Side-chain swaps in a nanobody against a PqqD family protein

The target is a PqqD family protein from Desulfovibrionaceae.

Target sequence, possibly a single domain: MWFKRRPAKPVEPAHADPPENVEERRRNLDMRPARNRLVREERTEQGFARLIYLSAYKPWFAGVARRLGMWDGKPLERKLELDELGTFCWELIDGRNSVRDVAARLAGHYGLPGREAELAVAGFLRELGRRGIVGLRD

Starting nanobody, numbered sequentially like the target: EVQLVESGGGLVQPGGSLRLSCTASGMFVDRLPVGWYRQAPGNQRELAATIQSNGSKNYADSVKGRFTISRDKNTVYLQMNSLKPEDTAVYYCHLKLSFSKEDPRDYWGQGTQVTVSS

All structures and binding effects here were computed, and none was measured.

In round one, the binder was given Gly26→Ile and Ser98→Trp and was predicted to bind far worse than the starting design, which stayed as the baseline. Gly26 in CDR1 had grazed the target's Pro113, and Ser98 in CDR3 had rested against the target's Asp83. The variant could not be placed reliably. Added bulk may have crowded the interface, but neither swap could be singled out.

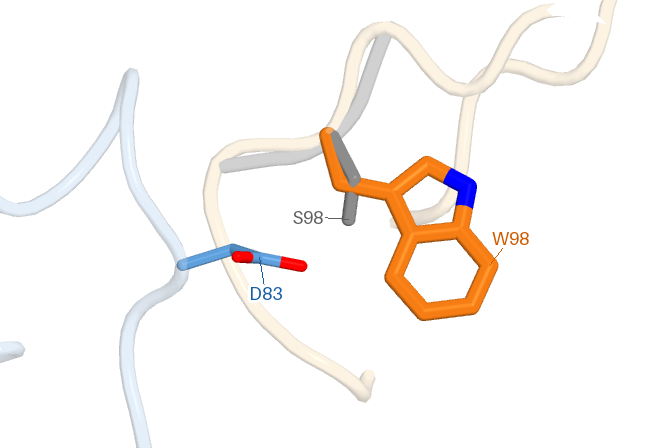
Ser98→Trp beside target Asp83, with the old side chain gray, the new one orange and target residues blue. In every panel, a dashed line is a polar contact in that particular model; a bond that most other predictions lack is treated as absent in the text.

The Ser98→Tyr, Phe99→Asn variant lost a great deal of predicted affinity and had no trustworthy bound structure. In CDR3, Phe99 had nestled among the target's Leu85, Gly86, Cys89, Leu106, Ala120 and Phe124, with backbone hydrogen bonds to Asp83 and Gly86. A small polar amide seemed ill suited to that greasy pocket, though Tyr98 could also have been responsible.

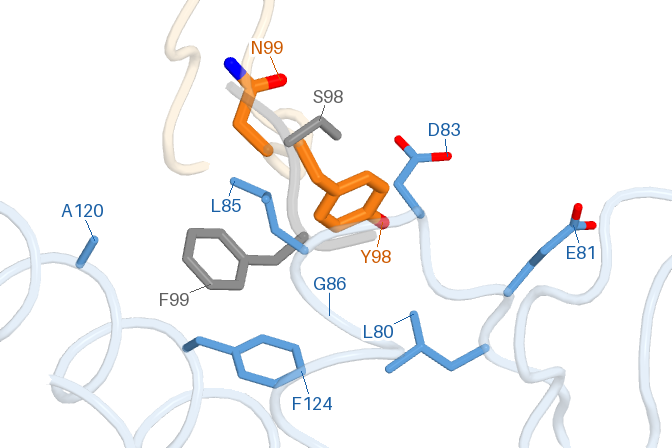
Phe99→Asn and Ser98→Tyr overlaid on the earlier pose, near target Asp83, Leu85, Ala120 and Phe124.

The Gly26→Leu, Leu97→Met variant looked neither better nor worse than the baseline in the prediction and was not kept. Leu26 only skimmed the target's Gly111, Leu112 and Pro113. In CDR3, Leu97 had touched both Leu85 and Leu112 on the target, whereas Met97 reached only Leu85, which the binder's Leu32 now met too. The hydrophobic contacts seemed rearranged to little net effect.

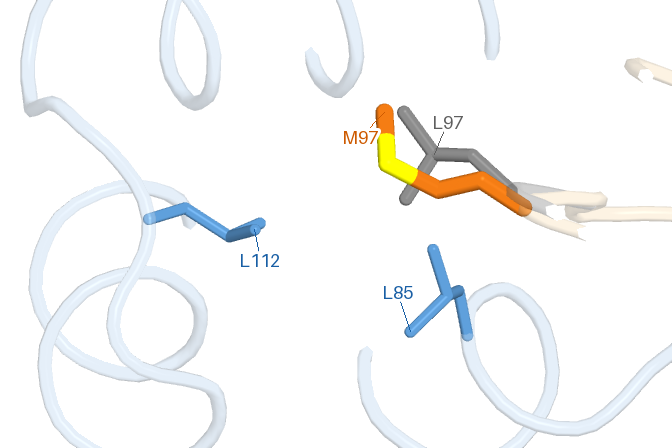
Leu97→Met with target Leu85 and Leu112.

The computed effect of Arg31→His with Leu32→Phe, both in CDR1, was unfavorable. Arg31 had hydrogen-bonded to the backbone of the target's His109, while the shorter His31 simply leaned on the target's Tyr110. Phe32 extended leucine's contact with Tyr110 to the target's Leu85 and Leu112. However, the binder's Lys96 lost its salt bridge to target Asp83, and Phe99 its bond to target Gly86. The lost polar contacts may have outweighed the extra packing.

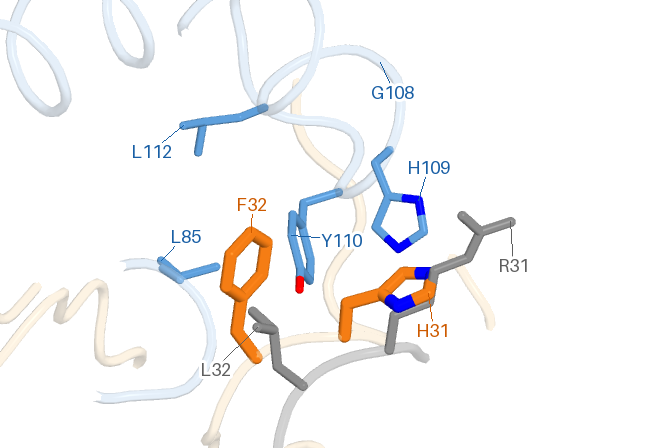
Leu32→Phe and Arg31→His near target Leu85, His109, Tyr110 and Leu112.

Carrying Asp103→Ile in CDR3, the binder was predicted to bind better, and this became the baseline. Asp103 had had no lasting partner, but Ile103 lay against the target's Phe124 and Glu127. The swap probably helped by covering nonpolar surface and removing a negative charge near a glutamate. The binder's Val2 and Leu32 also gained contacts with target Pro113 and Leu85, respectively, and Ser100 hydrogen-bonded to the backbone of target Glu81. The gain came despite losing the same Lys96 salt bridge and Gly86 bond as in round four, so neither appeared essential.

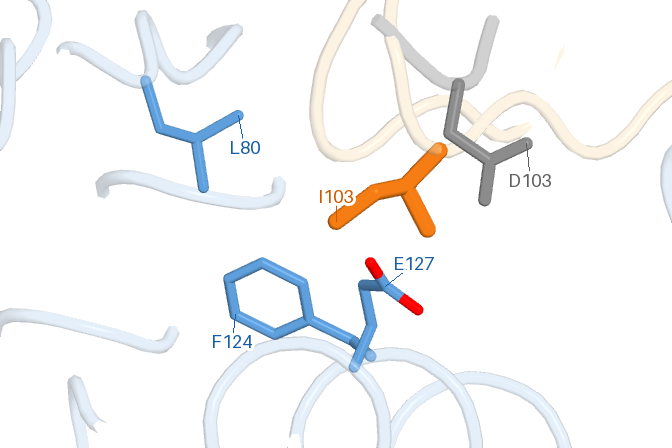
Asp103→Ile with target Leu80, Phe124 and Glu127.

Given Phe28→Leu and Ser100→Ile, the binder was expected to bind about as before, and the baseline stood. In CDR1, Leu28 preserved phenylalanine's backbone hydrogen bond and contact with the target's Gly111. In CDR3, Ile100 traded serine's hold on the target's Glu81 and Leu82 for contacts with Leu80, Phe124 and Glu127. The binder's Ile103 lost Phe124 meanwhile, suggesting that the two isoleucines competed for one patch.

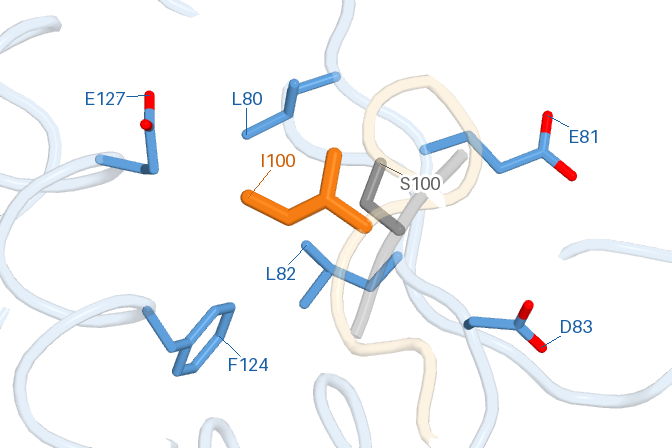
Ser100→Ile among target Leu80, Glu81, Leu82, Phe124 and Glu127.

The Lys96→Arg variant lost predicted affinity. Neither side chain at this CDR3 position held consistently to the target, but the binder shifted and its Ser100 lost the hydrogen bond to target Glu81. The charge was unchanged, and direct contacts did not explain the result.

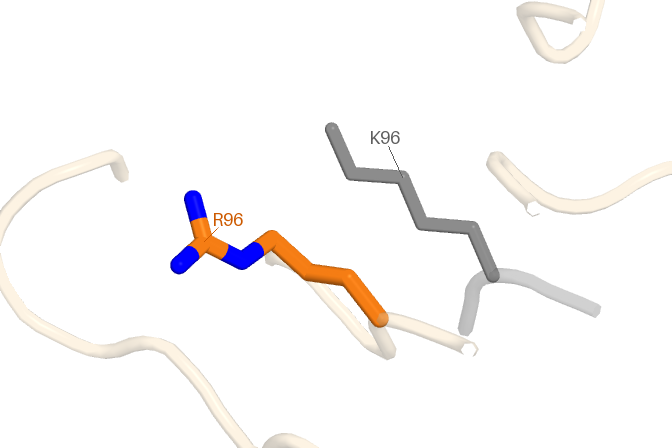
Lys96→Arg, with no target residue close enough to draw.

The Ile103→Trp variant looked like a worse binder than the baseline when modelled. Tryptophan retained the target's Phe124 and Glu127 and also reached Leu80 and Arg131. Yet the binder's Val2, Leu32 and Ser100 all lost contacts they had gained in round five. The large ring may have won its extra surface by unsettling the rest of the interface.

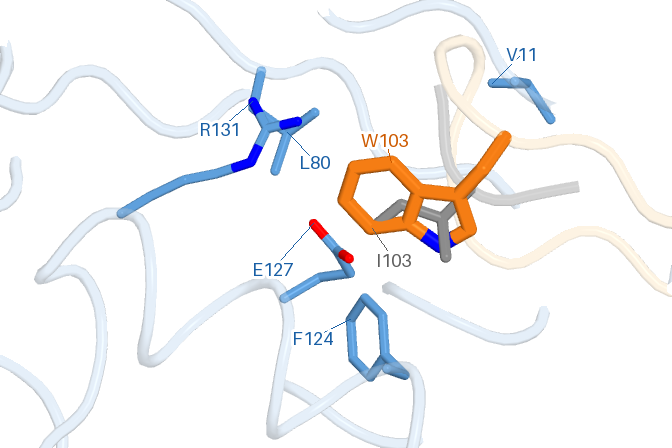
Ile103→Trp with target Leu80, Phe124, Glu127 and Arg131.

For Gly26→Asn with Arg105→Gly, the predicted effect was unfavorable. In the baseline, Arg105 in CDR3 formed salt bridges with the target's Asp17 and Glu116 and lay along Leu119 and Ala120. Glycine offered none of this. Asn26 settled against the target's Pro113, but the binder moved, and its Val2 and Met27 lost that proline. Removing arginine from an acidic neighborhood was a plausible cause, although it was never tried alone.

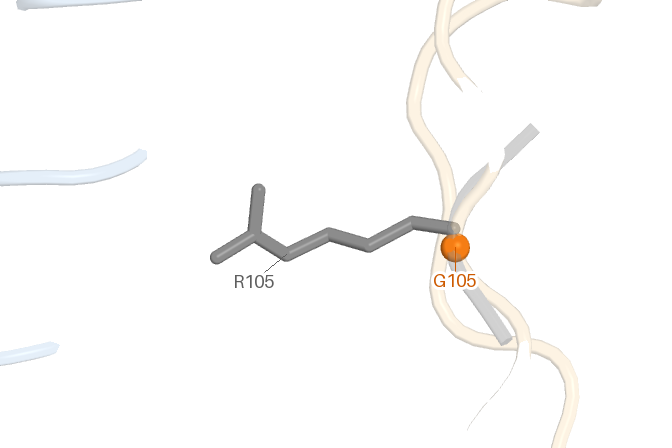
Arg105→Gly, with the old binder overlaid on the new pose and no target residue near enough to draw.

Carrying Ile103→Pro, the binder bound far worse than the baseline in the prediction. Proline lost isoleucine's contacts with the target's Phe124 and Glu127, and nearby the binder's Glu102 let go of target Leu80, and Arg105 of target Leu119. Proline restricts the backbone and lacks an amide hydrogen, so it may have distorted CDR3 as well as leaving the patch uncovered.

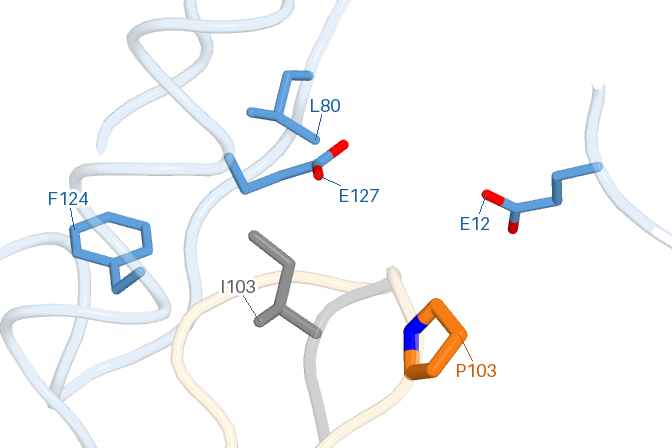
Ile103→Pro near target Leu80, Phe124 and Glu127.

With Ser100→Arg, the binder was expected to bind worse. Arginine gave up serine's hydrogen bond to the target's Glu81, stretched across Leu80 and Phe124, and formed a salt bridge with Glu127. That also brought it close to the target's positively charged Arg131, and the binder shifted, with Val2 losing target Pro113 and Glu116. Repulsion and repositioning probably cost more than the salt bridge returned.

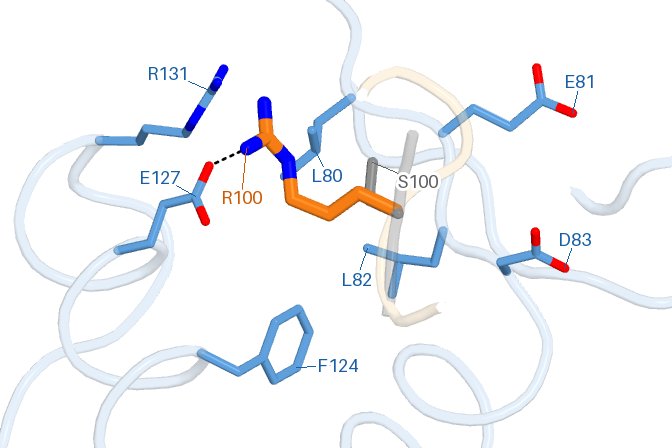
Ser100→Arg near target Leu80, Glu81, Phe124, Glu127 and Arg131.

The Glu102→Asp variant lost computed affinity. Both acids at this CDR3 position touched the target's Leu80 and formed a salt bridge with Arg131. With aspartate, though, the binder's Ser98 and Ser100 lost their hydrogen bonds to target Asp83 and Glu81, respectively. Holding the same salt bridge with a shorter side chain may have pulled the loop out of line.

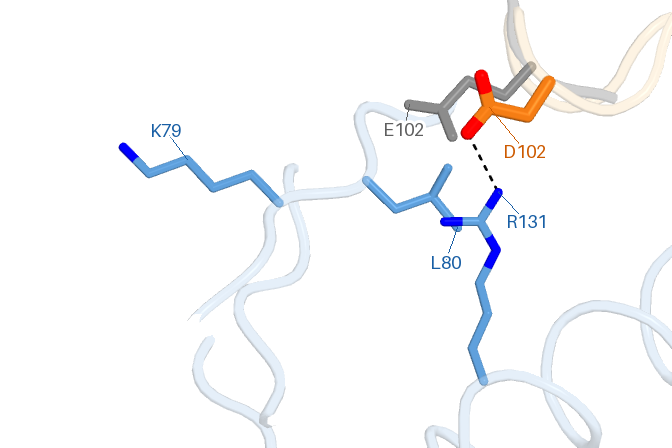
Glu102→Asp with target Lys79, Leu80 and Arg131.

The Phe99→Thr variant looked like a weaker binder than the baseline in the model. Threonine kept the backbone hydrogen bond to the target's Asp83 and still touched Leu85, Gly86 and Phe124, but no longer reached Cys89, Leu106 or Ala120. This suggested that the backbone bond was not enough and the pocket needed filling.

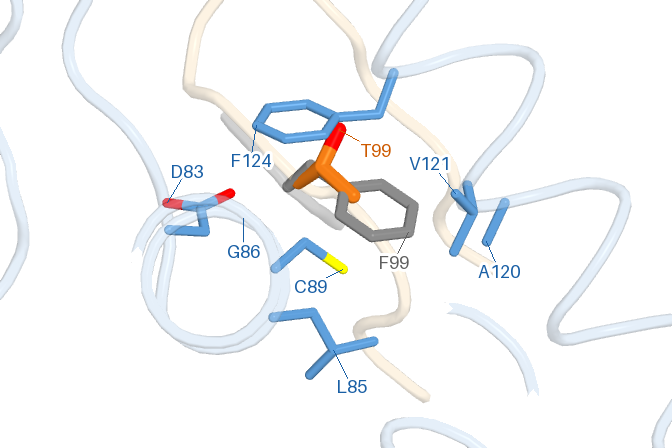
Phe99→Thr among target Asp83, Leu85, Cys89, Ala120 and Phe124.

The predicted effect of Phe99→Arg was strongly unfavorable, and no dependable bound arrangement emerged. Arginine had length to spare, but taking phenylalanine's place would have meant burying a charge among the target's nonpolar side chains. Together with threonine, it implied that the pocket required both size and hydrophobicity.

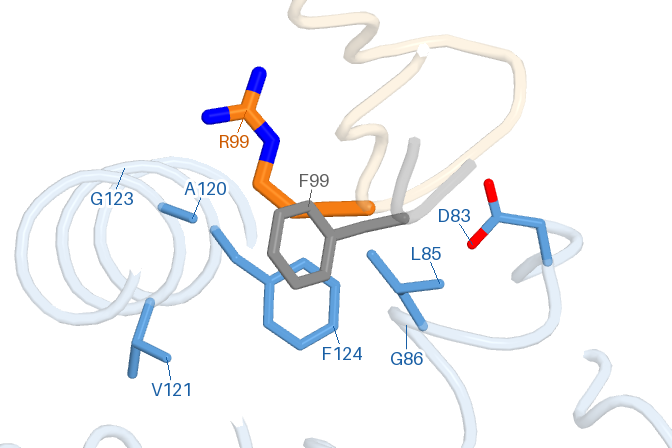
Phe99→Arg near target Asp83, Leu85, Ala120 and Phe124.

Carrying Ile103→Val, the binder was predicted to bind worse than the baseline. Just one carbon smaller, valine failed to maintain contact with the target's Phe124 and Glu127, and the binder's Arg105 lost its salt bridge to target Glu116. Valine apparently fell short where tryptophan had been too bulky, pointing to a narrow size preference.

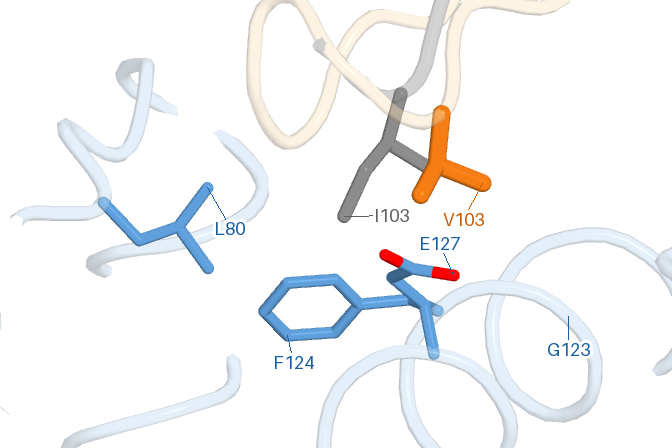
Ile103→Val near target Leu80, Phe124 and Glu127.

Given Gly26→Trp and Lys101→Asp, the binder was expected to bind far worse. Trp26 pressed against the target's Pro113 and Glu116, where glycine had only brushed the surface. In CDR3, Lys101 had sat loosely by the target's Glu81 and Asp83, and Asp101 kept just a faint contact with Glu81. Placing an acid near those acids could have been repulsive, but the tryptophan's share could not be separated.

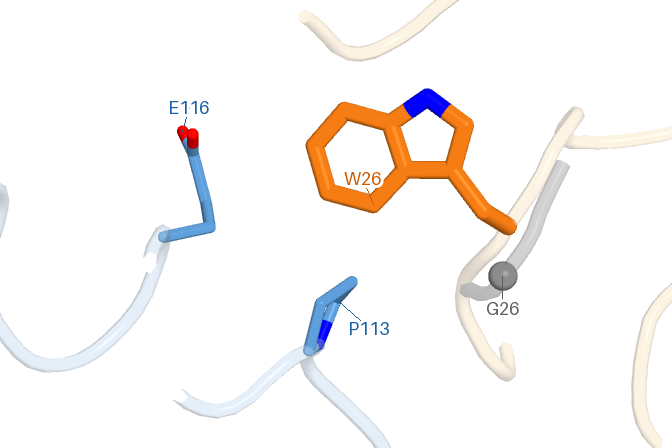
Gly26→Trp with target Pro113 and Glu116.

The Met27→His, Pro33→Asn variant gained predicted affinity and became the baseline. Both swaps were in CDR1. Met27 had rested on the target's Leu112 and Pro113, whereas His27 merely grazed Gly111, and neither residue at position 33 engaged the target consistently. The binder's Phe28 took over Leu112 and Pro113, giving up its backbone bond to Gly111. The loop may have relaxed to seat that ring better, though neither swap could be credited alone.

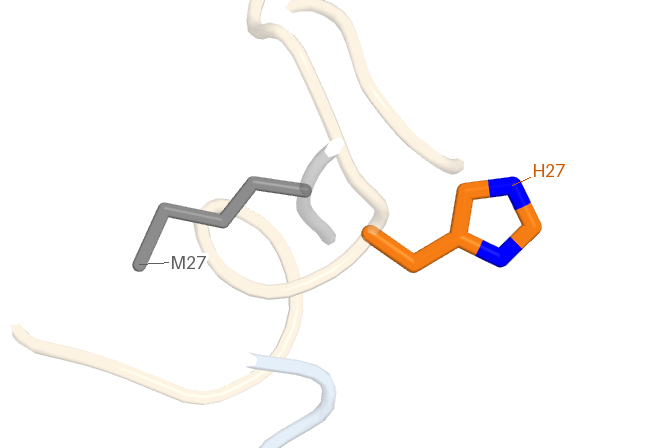
Met27→His, with the old binder overlaid on the new pose and no target residue near enough to draw.

On this baseline, the Lys96→Arg variant looked neither better nor worse in the prediction and was not kept. Again, neither side chain had a stable target partner. The binder's Phe99 lost target Leu106 and Ser100 its bond to target Glu81, without an evident penalty. Since this swap had been unfavorable in round seven, its effect seemed to depend on the surrounding sequence.

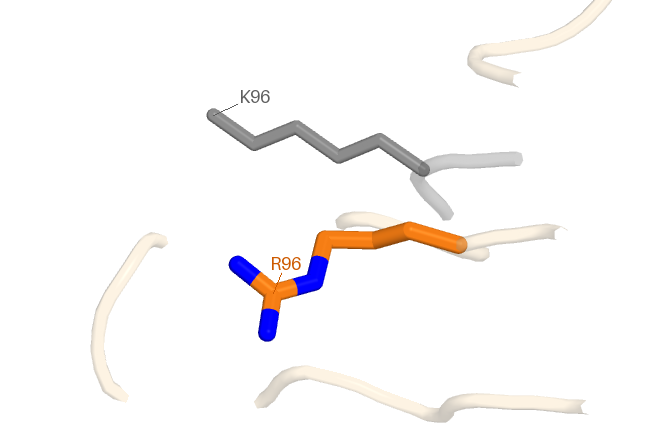
Lys96→Arg, with no target residue within drawing range.

The best design carried Met27→His, Pro33→Asn and Asp103→Ile. It was predicted to bind far better than the start, with a confidently modelled interface.

Final nanobody: EVQLVESGGGLVQPGGSLRLSCTASGHFVDRLNVGWYRQAPGNQRELAATIQSNGSKNYADSVKGRFTISRDKNTVYLQMNSLKPEDTAVYYCHLKLSFSKEIPRDYWGQGTQVTVSS

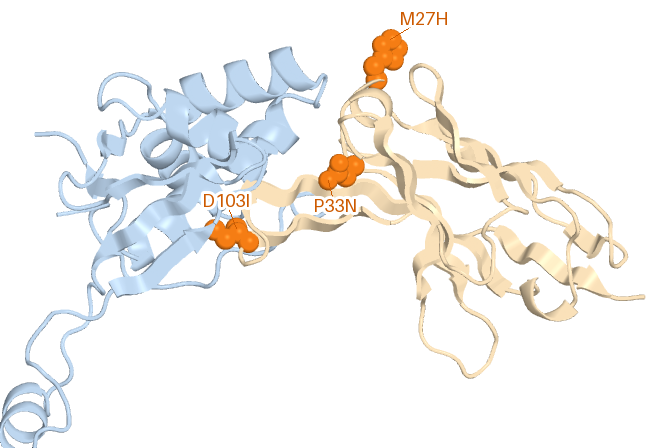
The final complex, with the target pale blue, the binder pale orange and the side chains changed from the start as orange spheres.

For this target, the predictions favored an interface built around CDR3, with a large hydrophobic side chain, here Phe99, filling the pocket lined by the target's Leu85, Cys89, Leu106, Ala120 and Phe124. At binder position 103 they favored isoleucine against target Phe124 and Glu127, over aspartate, valine, proline or tryptophan. Glu102 had a suitable length and charge for target Arg131, while the small Ser98 and Ser100 supplied hydrogen bonds to target Asp83 and Glu81.

The preferred design also covered the target's Leu85 and its Tyr110 to Pro113 stretch with the nonpolar Phe28, Leu32 and Leu97, and kept Arg31 bonded to the backbone of target His109. The predictions disfavored small or charged residues at binder position 99 and arginine at 100. Less certainly, because these came in paired swaps, they disfavored aromatics at 98, an acid at 101 and removal of Arg105. Extra contacts at one position tended not to pay when the rest of the interface loosened to make room.